Interviewer: A lone glutamate stands out among the arginines and lysines of this site on a TonB C-terminal domain-containing protein from Acidithiobacillus. The binder is an antibody Fv, numbered sequentially along each chain.

Target: MPPAPVTPPPPTPAPAPPAPVYSGIGAYGSGARSQVKRNLRISAIIKRLHLHGTVVVSFRVSPGGGKAFTVRVVGGTSNPLIRRAALRALSATAFPAYTSTMPNKALTFTVPIEIS

Starting design: VH: EVQLQQSGPELVQPGASVKISCKTSGYTDDDYILHWVKQSHGKSLEWIGGIETEYGFTSYKQSFKDKATLTVDKSSSTAYMELNSLTSEDSAVYYCATTLFRYWGQGTLVTVSA VL: DILLTQSPAILSVSPGERVSFSCRASQSIEKMLHWFQQRINGSPRLLIEYTKILRSGIPSRFSGSGSGTDFTLTINSVESEDIADYYCQQVLNFVYTFGSGTKLEIK

How is each edit judged?

Designer: Against the parent, the best design so far. Structures and effects on binding are computed from a model of the interface, not measured.

Interviewer: What does light-chain L92F do?

Designer: It ranks higher and becomes the parent. In CDR-L3, leucine grazes target S30, while the larger phenylalanine also brushes R33. Elsewhere, heavy-chain D30 gains a hydrogen bond to target S58, so the benefit may be partly indirect.

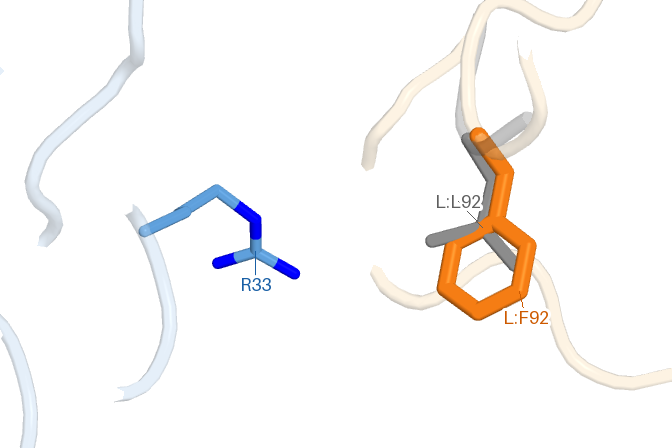
Light-chain L92F beside target R33, with the old side chain gray, the new one orange and the target blue. Here and below, any dashes link polar atoms that lie close in one sampled model; the discussion ignores those that don't recur across predictions.

Interviewer: And light-chain E30D?

Designer: Predicted affinity falls sharply, so the parent stays. This CDR-L1 glutamate forms a salt bridge with target R33; with aspartate, the binder cannot be placed reliably. The charge is unchanged, which suggests that reach matters.

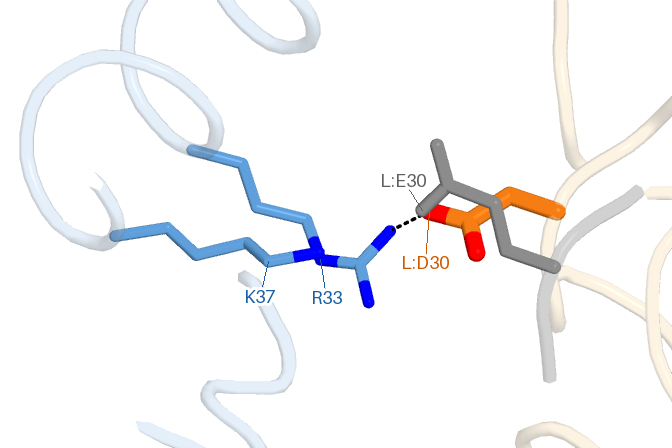
Light-chain E30D with target R33 and K37.

Interviewer: This step combines heavy-chain D30T, E52N and F57Y. What happens?

Designer: The design is predicted to bind better, and all three carry forward. In CDR-H1, threonine keeps aspartate's packing against target V74 but gives up its bonds to S58 and R72. In CDR-H2, asparagine skims target L107 where glutamate had no lasting contact, and tyrosine covers target Y22, P103, K105 and L107 as phenylalanine did. Heavy-chain Y55 gains a hydrogen bond to target R60 and packing against L107. No single edit can take the credit.

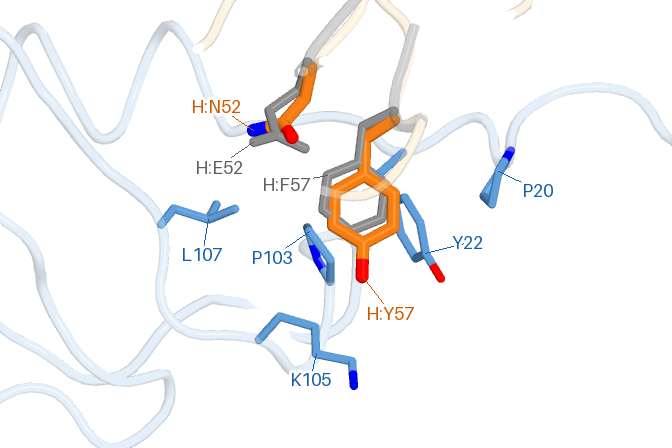
Heavy-chain F57Y and E52N near target Y22, P103, K105 and L107.

Interviewer: How about light-chain Y50I?

Designer: It ranks far lower and is dropped. The CDR-L2 tyrosine lies against target V56 and P112. Isoleucine meets T54 and V56 instead, and the pose shifts. A broad ring probably spans this nonpolar patch better.

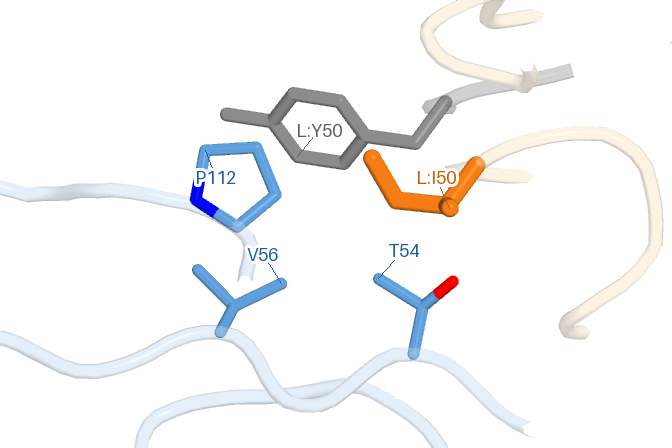
Light-chain Y50I with target T54, V56 and P112.

Interviewer: Heavy-chain Y57F with light-chain N93G?

Designer: Predicted affinity is about level, and the parent stays. Although the pose shifts, either ring covers the same target residues, and neither asparagine nor glycine makes a stable contact.

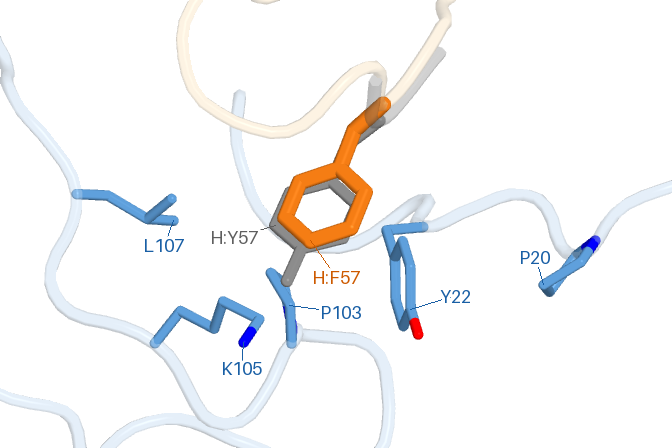
Heavy-chain Y57F near target Y22, P103, K105 and L107.

Interviewer: What comes of heavy-chain T30I and light-chain E30R?

Designer: The pair is predicted to bind much worse and is discarded. Isoleucine, like threonine, rests on target V74. Arginine replaces glutamate's salt bridges to target R33 and K37 with one to E114, but sits near the positive K37, probably causing repulsion. The pose moves, and hydrogen bonds to target T110 and R60 are lost.

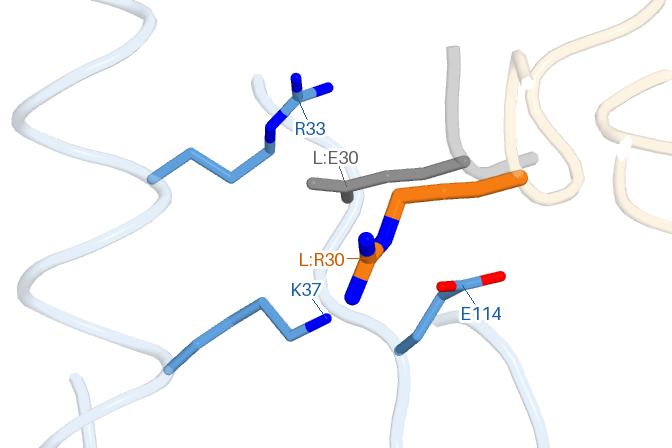
Light-chain E30R with target R33, K37 and E114.

Interviewer: And heavy-chain D29L with E54V?

Designer: That ranks far lower, so neither is kept. The parent's acids pair with target R72 and R60, respectively, and the variant has no dependable pose. Nonpolar side chains cannot make those salt bridges, though either edit could be responsible.

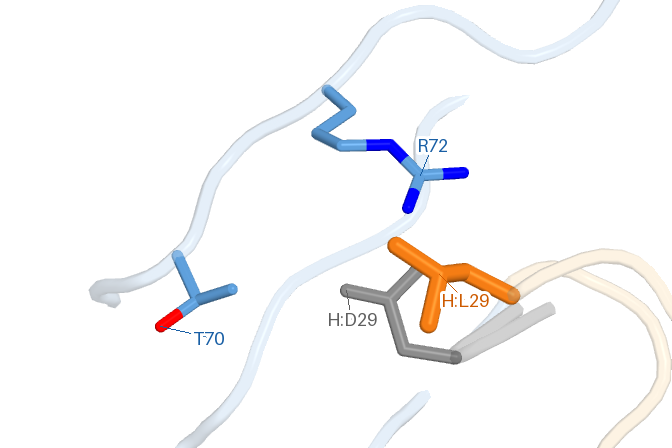
Heavy-chain D29L with target T70 and R72.

Interviewer: What about heavy-chain Y32L?

Designer: Predicted affinity falls, and tyrosine stays. From CDR-H1, it packs against target T108 and hydrogen-bonds to the side chain and backbone of T110. Leucine has neither ring nor hydroxyl and holds no steady contact. The pose shifts, and new salt bridges elsewhere apparently fail to compensate.

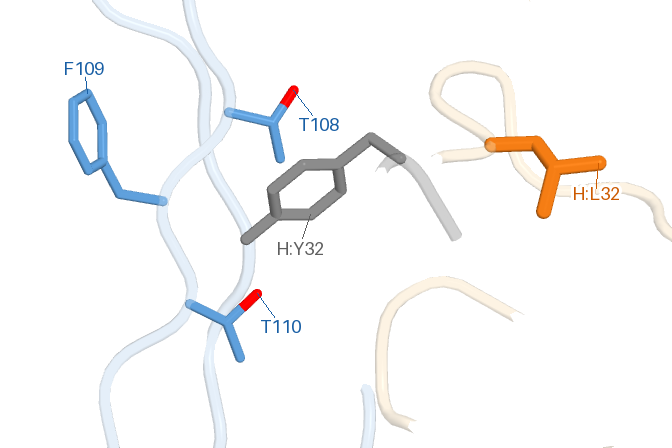
Heavy-chain Y32L with target T108, F109 and T110.

Interviewer: How does heavy-chain Y55E fare?

Designer: It is predicted to bind far worse and is set aside. Tyrosine hydrogen-bonds to target R60 and lies against K105 and L107, whereas glutamate only pairs with K105. Neighbouring heavy-chain E54 also loses its bridge to target R60. Added charge seems a poor substitute for aromatic packing.

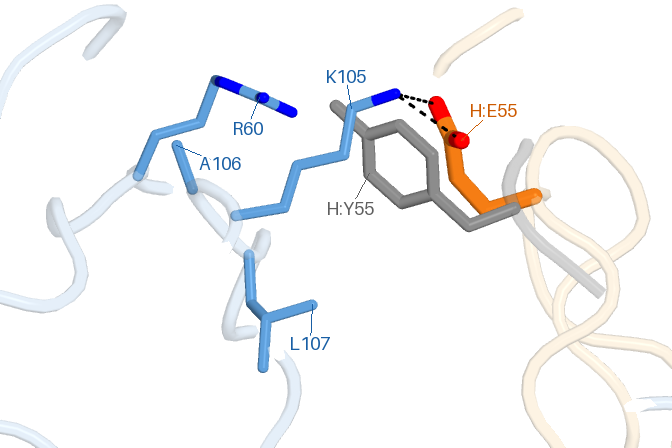
Heavy-chain Y55E with target R60, K105, A106 and L107.

Interviewer: And heavy-chain Y55E together with light-chain E30D?

Designer: This step ranks far below the parent, which stays. The new glutamate pairs with target R60 but lacks the ring's packing, while the shorter aspartate keeps target K37 and loses R33. In the shifted pose, heavy-chain Y32 also loses its hydrogen bonds to target T110.

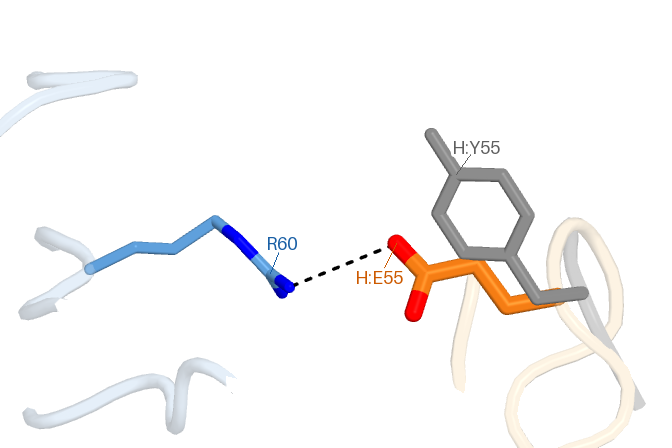
Heavy-chain Y55E beside target R60, with the old binder laid onto the new pose.

Interviewer: What do heavy-chain Y32W and Y55W do?

Designer: The ranking barely moves, so the parent remains. Heavy-chain W32 loses tyrosine's hold on target T108 and T110, and heavy-chain W55 keeps only the packing against target K105. The contacts don't explain this tolerance, though a new salt bridge from light-chain K52 to target E114 may help.

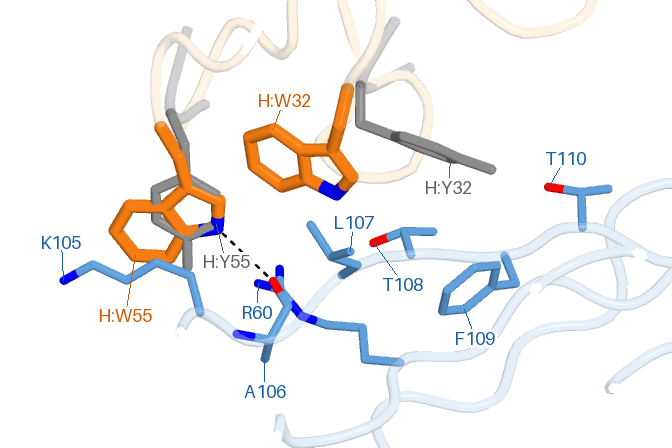
Heavy-chain Y55W and Y32W near target R60, K105, L107, T108 and T110.

Interviewer: Heavy-chain Y57R with light-chain F94E?

Designer: Predicted affinity falls steeply, and both are dropped. The parent's tyrosine covers the target patch around Y22 and P103, and its phenylalanine rests on target G26. The variant yields no trustworthy pose. Charges may suit these packing sites poorly, but the two effects cannot be separated.

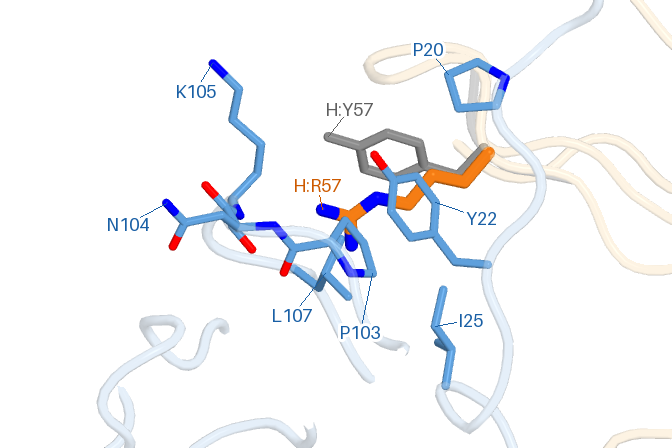
Heavy-chain Y57R laid onto the parent's pose, near target Y22, P103, K105 and L107.

Interviewer: What happens with light-chain Y50L?

Designer: It ranks much lower, so tyrosine stays. Leucine touches target T54 and P112 but loses V56. Neither leucine nor isoleucine covers V56 and P112 together, which may be the ring's advantage.

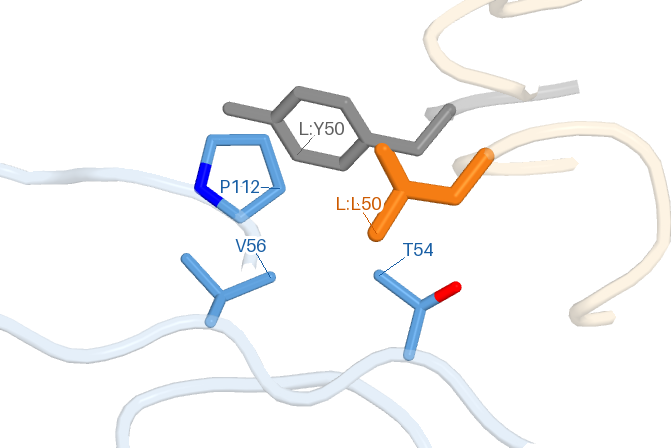
Light-chain Y50L with target T54, V56 and P112.

Interviewer: And heavy-chain D29N?

Designer: It is predicted to bind about as well, and the parent is retained. Asparagine still packs against target R72, replacing the salt bridge with a hydrogen bond. A neutral polar partner appears sufficient here.

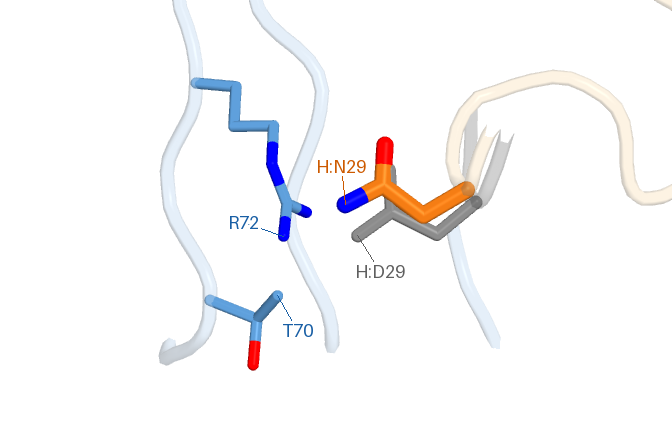
Heavy-chain D29N with target T70 and R72.

Interviewer: How about light-chain E30W?

Designer: Predicted affinity falls a long way, and glutamate stays. The parent has salt bridges to target R33 and K37, while the variant's placement is uncertain. A bulky neutral ring presumably cannot satisfy that positive pair.

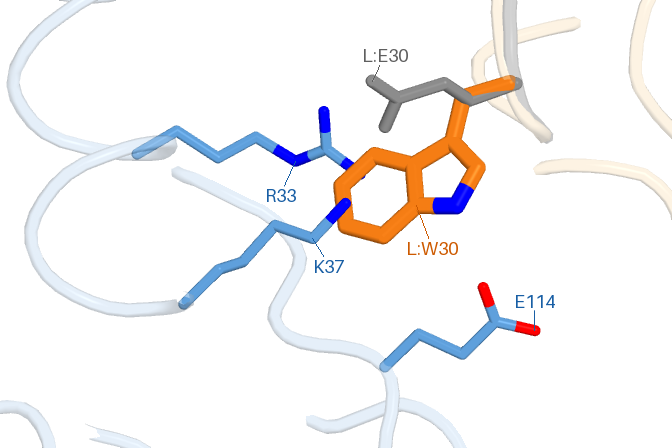
Light-chain E30W laid onto the parent's pose, with target R33, K37 and E114.

Interviewer: What comes of heavy-chain Y57F with light-chain F94N?

Designer: The pair ranks higher and becomes the parent. Heavy-chain F57 keeps target Y22, P103 and K105 but loses L107, and light-chain N94 only grazes target G26, where the ring had packed. Heavy-chain T30 gains packing against target S58 and R72, while heavy-chain D29 stops packing on that arginine. These contacts don't clearly explain the gain, and neither edit is tested alone.

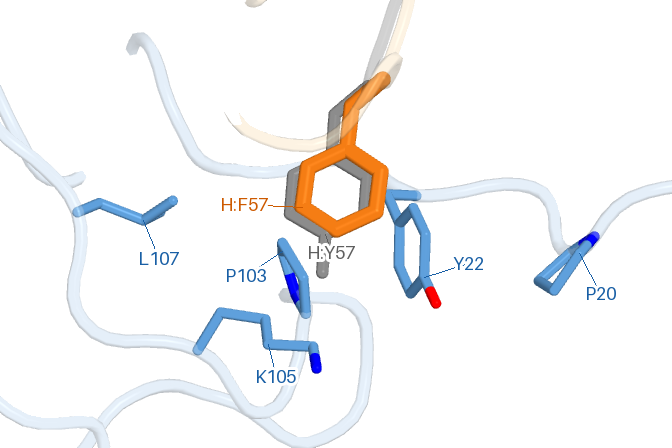
Heavy-chain Y57F near target Y22, P103, K105 and L107.

Interviewer: Which design is best overall?

Designer: That one, which ranks far above the start. It carries heavy-chain D30T and E52N and light-chain L92F and F94N, with heavy-chain position 57 back to phenylalanine.

Final design: VH: EVQLQQSGPELVQPGASVKISCKTSGYTDTDYILHWVKQSHGKSLEWIGGINTEYGFTSYKQSFKDKATLTVDKSSSTAYMELNSLTSEDSAVYYCATTLFRYWGQGTLVTVSA VL: DILLTQSPAILSVSPGERVSFSCRASQSIEKMLHWFQQRINGSPRLLIEYTKILRSGIPSRFSGSGSGTDFTLTINSVESEDIADYYCQQVFNNVYTFGSGTKLEIK

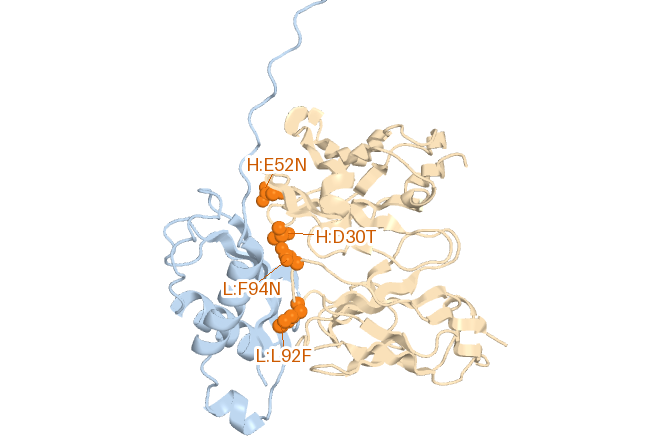
The final complex, with the target pale blue, the binder pale orange and side chains that differ from the start as orange spheres.

Interviewer: So what does this target want from a binder?

Designer: The predictions favor well-placed acids and aromatic packing. Glutamate is preferred at light-chain 30, facing target R33, and variants with a shorter, positive or aromatic residue there rank far lower. Heavy-chain E54 pairs with target R60, while heavy-chain 29 can meet target R72 with aspartate or asparagine.

For packing, they favor light-chain Y50 across target V56 and P112, heavy-chain Y32 at target T108 and T110, heavy-chain Y55 at target R60 and K105, and phenylalanine or tyrosine at heavy-chain 57 against target Y22 and P103. Tryptophans at heavy-chain 32 and 55 are tolerated together. The predictions argue against aliphatic replacements at light-chain 50 or heavy-chain 32, and against trading the heavy-chain 55 ring for an acid, even with positive target residues close by.